Reading a nanobody interface with a DUF2018 protein

The target is a DUF2018 family protein from Campylobacterales, and the sequence here may be just one domain of it. Its binding site combines a helical surface rich in acidic residues with a loop at the N-terminus.

Target sequence: MFDELFEGNPRDKAFEIIFGANPSVVNSELEMVFEQFCALKILASKAGISDESVAGLLHTAELDEAKNDFYIDLVSGILSKNE

The binder is a 125-residue nanobody that starts as: DVQLVESGGGLVQPGGSLRLSCAASGFTFGVPMMGWFRQAPGKEREFIGAISGFHGYTWYADSEQGRFTISRDNSKNTLYLQMNSLRPEDTAVYYCAKLTITKLIRRWTDGVKYWGQGTLVTVSS

In silico complex, binder last:
């Protein structure tokens, strides 16, 4: 698990696993991401967080680190269920 | 500034239990992977376990499965390590760590960006 998950960069591994794992498991994990994104968008809108504020995080080191953490988290969910 | 401050260490008898805490500040705690490591006298730091930020998936060293549990409370910016069935060989300084895995790593320590200051756990009769 560890060696496979952390070989190469997290993004490339994540897409490899998404396209290679059991589609039913992948669909379930992605649906959870879609629901969480929509929930966060609703909450951000209610809190007055603008699209410009979101765009301000793009291409930042903070966002890049968060994306790497998310790739690892997503793949872990898929792999733990694909067995 | 990233700060990680461990607490909860102390003297405990074999077979006992202990819960360590790691108070975190200076970053968005709920996002990054966090880990626990330890260093026994005369040895290198060794991996105990890690927990992901978004969904709380956990990884444990093979030798520690079943006895130790990692958890996080994102509302309190705190990482926990629950240790049960302690043995004298668990005597070590225990470290909290913030991991940043952006490239190939061969060991968990290679993924550590920030270390805590450590808390001593002594298991002795």
């Amino acid at each position: 698990m560890f060696d496979e998950l952390f070989e190469g960069n997290p993004r490339d591994k994540a897409f490899e696993i998404i396209f290679g794992a059991n589609p039913s498991v992948v669909n379930s994990e992605l649906e959870m991401v879609f629901e969480q994104f929509c929930a966060l968008k609703i909450l951000a809108s209610k809190a007055g967080i603008s699209d410009e504020s979101v765009a301000g995080l793009l291409h930042t080191a903070e966002l890049d680190e968060a994306k790497n953490d998310f790739y690892i988290d997503l793949v872990s969910g898929i792999l733990s269920k694909n067995e | 500034d990233v700060q990680l401050v461990e607490s909860g260490g102390g003297l405990v008898q074999p077979g006992g239990s202990l819960r360590l805490s790691c108070a975190a500040s200076g970053f968005t705690f709920g996002v990054p992977m966090m880990g626990w490591f330890r260093q026994a006298p005369g040895k290198e730091r060794e991996f105990i376990g890690a927990i992901s930020g978004f969904h709380g998936y956990t990884w444990y060293a093979d030798s520690e499965q079943g006895r130790f549990t990692i958890s996080r409370d994102n509302s309190k910016n705190t990482l926990y390590l629950q240790m049960n069935s302690l043995r004298p060989e668990d005597t070590a300084v225990y470290y909290c760590a913030k991991l940043t895995i952006t490239k190939l790593i061969r060991r968990w320590t290679d993924g550590v960006k920030y270390w805590g200051q450590g808390t001593l756990v002594t298991v002795s009769s």

All structures and mutation effects here are computed, and none is measured by experiment. Numbering runs sequentially along each chain, and residues belong to the nanobody unless marked as the target's. Each trial modifies the current lead, the best design so far.

Trial 1 is Y57L, and predicted affinity falls sharply relative to the starting design. In CDR2, the second of the three binding loops, Y57 lies against target D73, S76 and G77. Leucine leaves no reliable model of the complex, so the need for a flat ring here is only an inference.

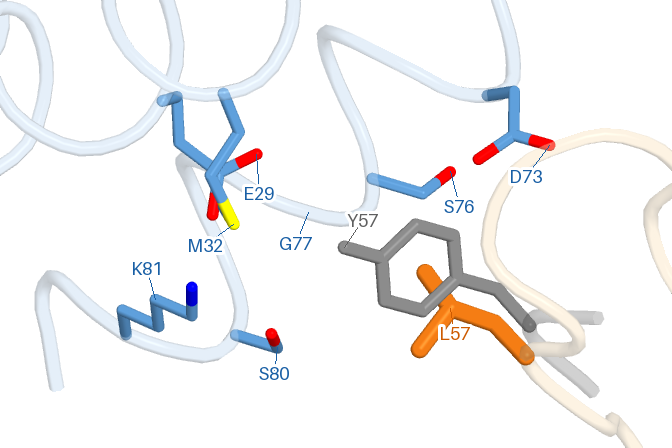
Y57L beside target D73, S76 and G77, with the old side chain gray, the new one orange and target residues blue. Throughout, dashed lines are the polar contacts of just the one model drawn; the discussion ignores those that don't recur across predictions.

In trial 2, the computed interface for T102S likely scores level with the current lead. Threonine and serine at this CDR3 position both just graze target N9, P10 and N68, so the methyl group seems dispensable. I101 gains a backbone hydrogen bond to target N68, but the lead stands.

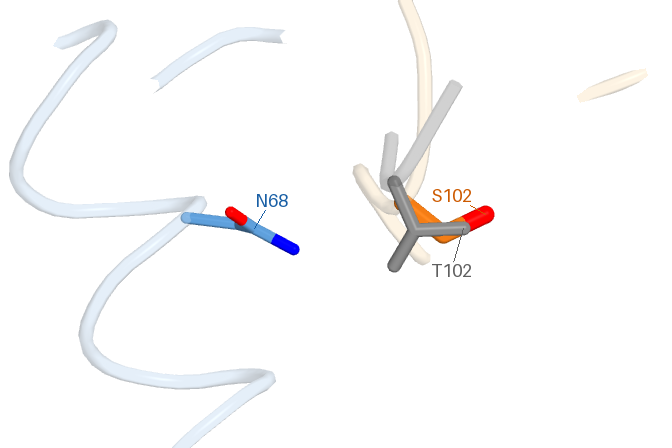
T102S beside target N68.

Incorporating R106V in trial 3 is predicted to leave affinity about the same. This CDR3 arginine has no consistent partner, and valine only brushes target M1 and F6, while I101 loses contact with target I72. A positive charge seems to offer little unless it reaches an acid.

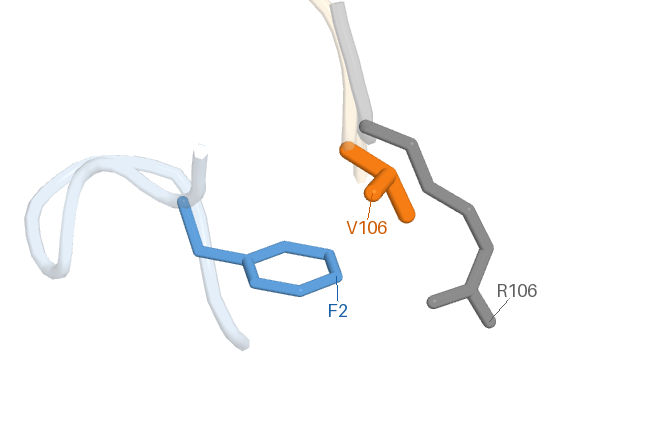
R106V with target F2.

For the F54K variant of trial 4, predicted affinity drops far below the current lead. F54 in CDR2 rests on target D69, F70 and D73, and the lysine version cannot be placed with confidence. Two aspartates might look inviting for lysine, but a flexible, charged chain probably cannot replace the ring's broad packing surface.

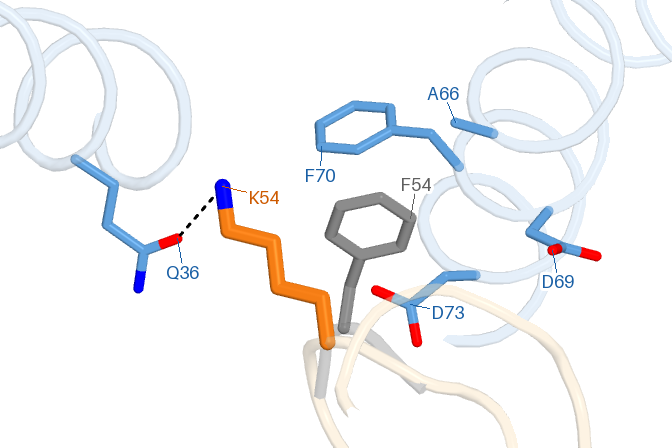
F54K among target D69, F70 and D73.

Trial 5 is M33I+W108L, whose modelled interface likely equals that of the current lead. In CDR1, position 33 trades a backbone hydrogen bond to target D69 for packing against target F2, D69 and I72. In CDR3, leucine keeps tryptophan's contacts with target F2 and F6. The mutations could each be neutral or could offset one another, and neither is kept.

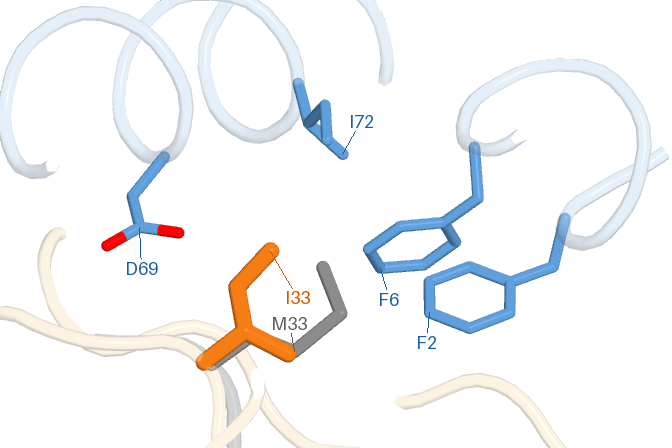
M33I near target F2, D69 and I72.

Introducing I105V in trial 6 is not expected to alter affinity much. The shorter CDR3 side chain no longer reaches target F6, and K98 loses its salt bridge to target E65. New packing by I101 against target N68 and D69 may compensate.

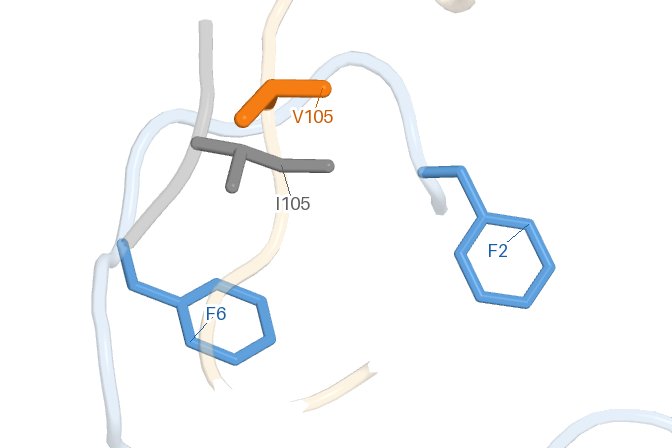
I105V with target F2 and F6.

With V31T in trial 7, predicted affinity rises, and this variant becomes the current lead. Threonine resembles valine in shape, and both sit against target A66 from CDR1. A hydroxyl may suit the acidic surroundings, but the contacts do not explain the gain: the only change is the loss of M33's backbone hydrogen bond to target D69.

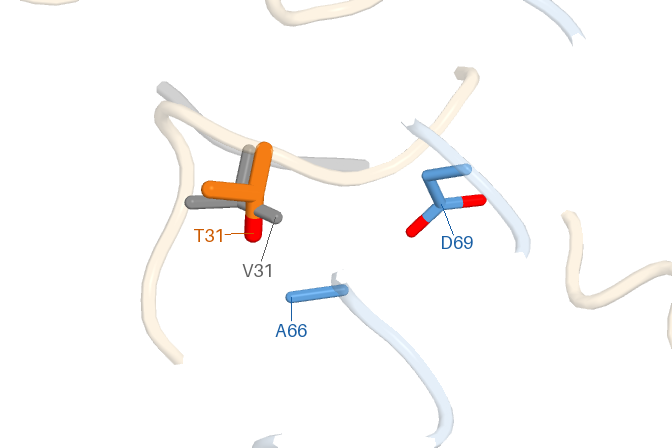
V31T beside target A66 and D69.

In trial 8, the computed interface for P32L likely scores worse than the current lead. This CDR1 proline hardly meets target D69, whereas leucine presses against target E65 and D69. Hydrogen bonds to both acids appear elsewhere, but F54 loses its backbone hydrogen bond to target D73 and H55 leaves target M32. The added contact may come at CDR2's expense.

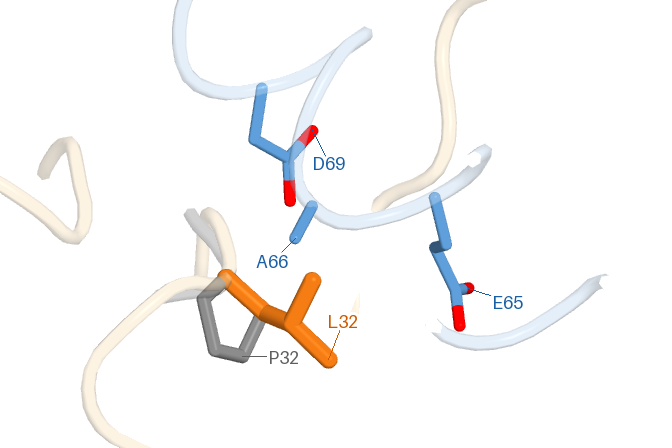
P32L near target E65, A66 and D69.

Incorporating G53K in trial 9 is predicted to reduce affinity greatly. G53 sits in CDR2, lightly touching target D73, and no dependable binding arrangement emerges with lysine. The loop may need glycine's small size or its backbone freedom.

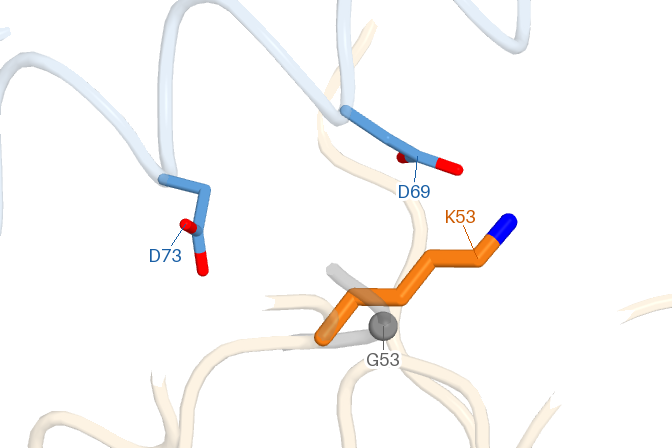
G53K beside target D69 and D73.

For the Y57H variant of trial 10, predicted affinity stays roughly level, and the current lead is retained. Histidine preserves the packing against target D73, S76 and G77 and adds a hydrogen bond to the backbone of target D73. Set beside the leucine result, this suggests that a flat, polar ring matters more than hydrophobicity.

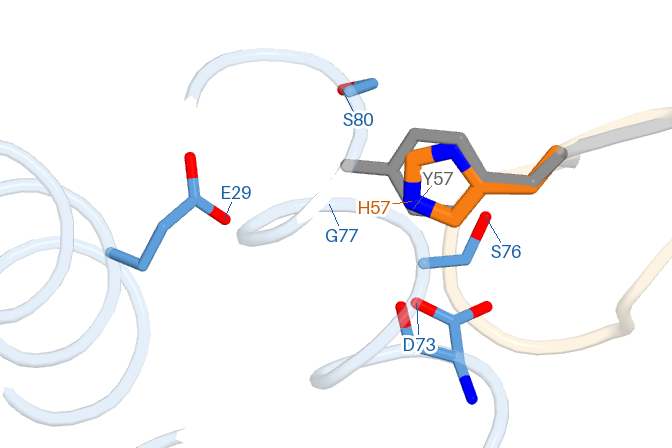
Y57H with target D73, S76 and G77.

Trial 11 is H55G, and its modelled interface is likely worse than that of the current lead. H55 in CDR2 nestles against target M32, Q36 and D73 and hydrogen bonds to the latter two. Glycine keeps only the backbone hydrogen bond to target D73, so the missing side chain plausibly accounts for the drop.

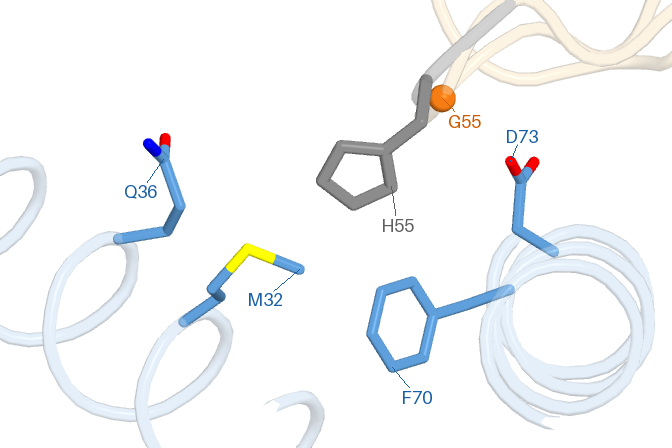
H55G among target M32, Q36, F70 and D73.

Adding S52T in trial 12 is expected to boost affinity, and it joins V31T in the current lead. Threonine keeps serine's hydrogen bond and packing with target D73. Elsewhere, hydrogen bonds form from Y57 to target E29, W59 to target S76 and T100 to target E65, while W59 leaves target I72 and L104 leaves target E7. The branched side chain may settle CDR2 into a more favorable position.

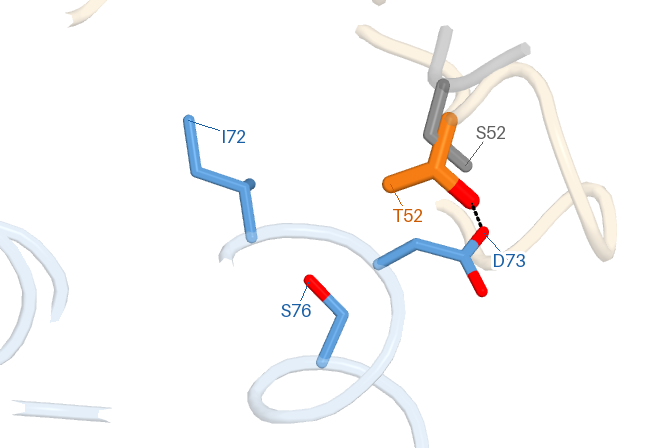
S52T near target I72, D73 and S76.

For T100N+L104K in trial 13, predicted affinity rises, and both CDR3 mutations enter the current lead. Asparagine stays against target E65 but lacks threonine's hydrogen bond. Position 104 exchanges a backbone hydrogen bond with target G8 for packing and a salt bridge with target E7, and I105 gains a backbone hydrogen bond with target F6. The new charge pair is an appealing explanation, but neither mutation is tested alone.

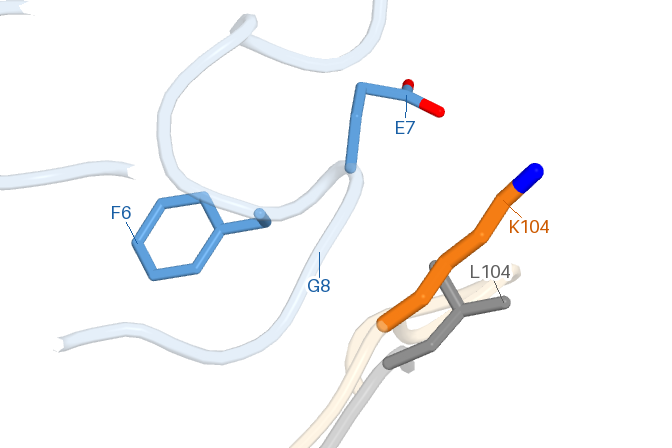
L104K beside target F6, E7 and G8.

In trial 14, the computed interface for H55P likely scores far worse than the current lead. Histidine's contacts with target M32, Q36, F70 and D73 shrink to a glancing touch on target Q36, and F54 slips off target A66, D69 and F70. Unlike glycine, proline has no backbone NH to donate and restricts the loop's shape, which may explain the larger penalty.

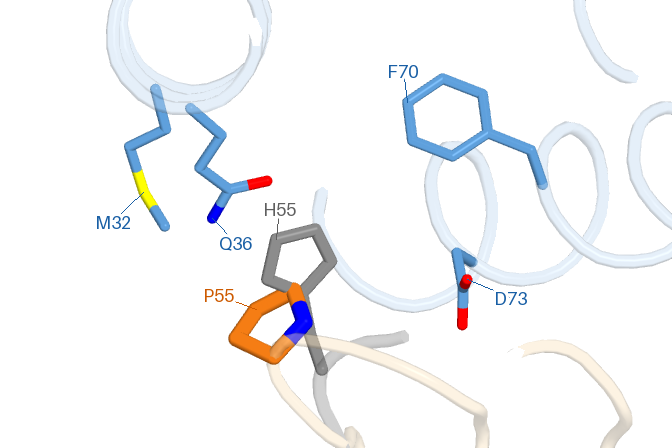
H55P with target M32, Q36, F70 and D73.

Incorporating P32R+Y57H in trial 15 is predicted to reduce affinity. Where proline made little contact, arginine forms salt bridges with target E65 and D69. However, histidine lacks the hydrogen bond that Y57 now makes to target E29, and F54 loses its backbone hydrogen bond to target D73, as it does with P32L. That echo casts suspicion on position 32, but Y57H is known to be neutral only in an earlier lead, so either mutation could contribute.

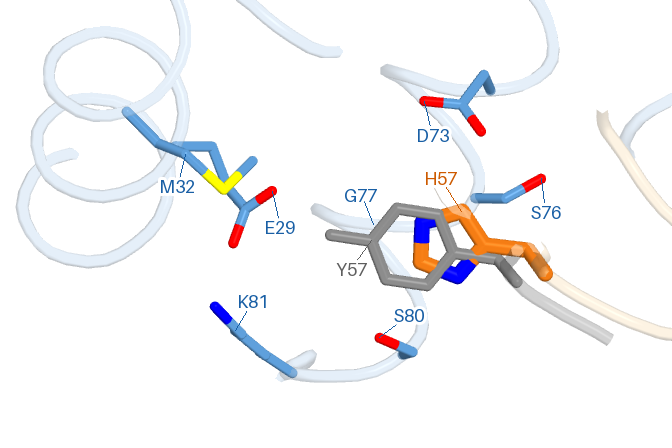
Y57H near target E29, D73, S76 and G77.

For the Y57A variant of trial 16, predicted affinity falls relative to the current lead. Alanine loses the hydrogen bond to target E29 and scarcely reaches target D73 and S76, again pointing to the value of a ring. The penalty is smaller than leucine's, though the two are tested in different leads.

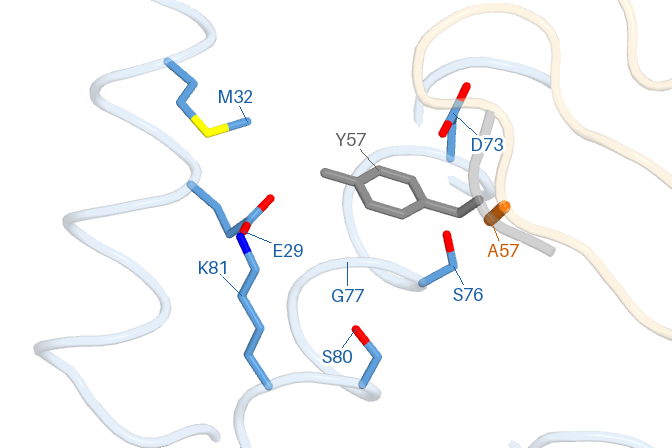
Y57A with target E29, D73, S76 and G77.

Trial 17 is K104R, whose modelled interface likely matches that of the current lead, so lysine stays. Arginine still lies against target E7 but makes no salt bridge. That cautions against crediting the salt bridge alone for the gain in trial 13.

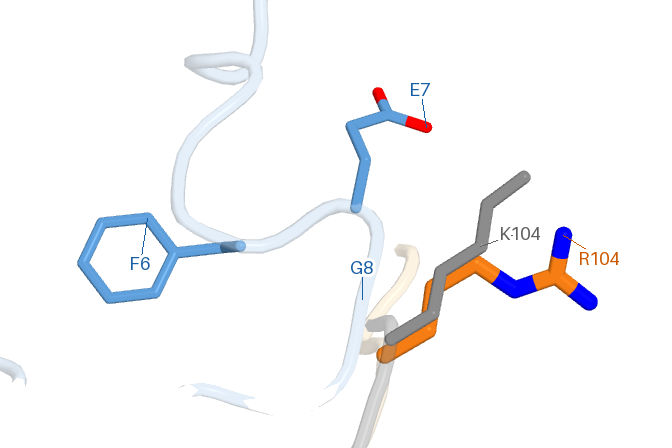
K104R beside target F6, E7 and G8.

The best design overall is V31T+S52T+T100N+L104K. It ranks far above the start in the predictions, and its interface is modelled with moderate confidence.

Final sequence: DVQLVESGGGLVQPGGSLRLSCAASGFTFGTPMMGWFRQAPGKEREFIGAITGFHGYTWYADSEQGRFTISRDNSKNTLYLQMNSLRPEDTAVYYCAKLNITKKIRRWTDGVKYWGQGTLVTVSS

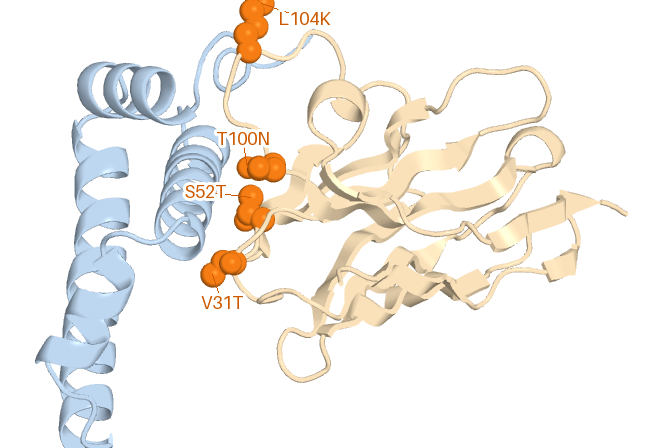
The whole final complex, with the target pale blue, the nanobody pale orange and side chains that differ from the start as orange spheres.

Against this target, the predictions favor a closely fitted CDR2 around target D73. That means threonine at 52, glycine at 53, phenylalanine at 54 against target F70, and histidine at 55 bonding to target Q36 and D73. Position 57 calls for a flat, polar ring, and in CDR1 the models prefer threonine to valine at 31.

In the final model, W59, I101, I105 and W108 supply hydrophobic cover for target F6, and the last two also meet target F2, with some apparent latitude in size. K98 and K113 pair with target E65, and K104, favored together with N100, pairs with target E7. The predictions argue against lysine at 53 or 54, glycine or proline at 55, leucine or alanine at 57, and probably bulky replacements for P32. Even on this acidic surface, extra positive charge seems worthwhile only where it leaves the fit of CDR2 intact.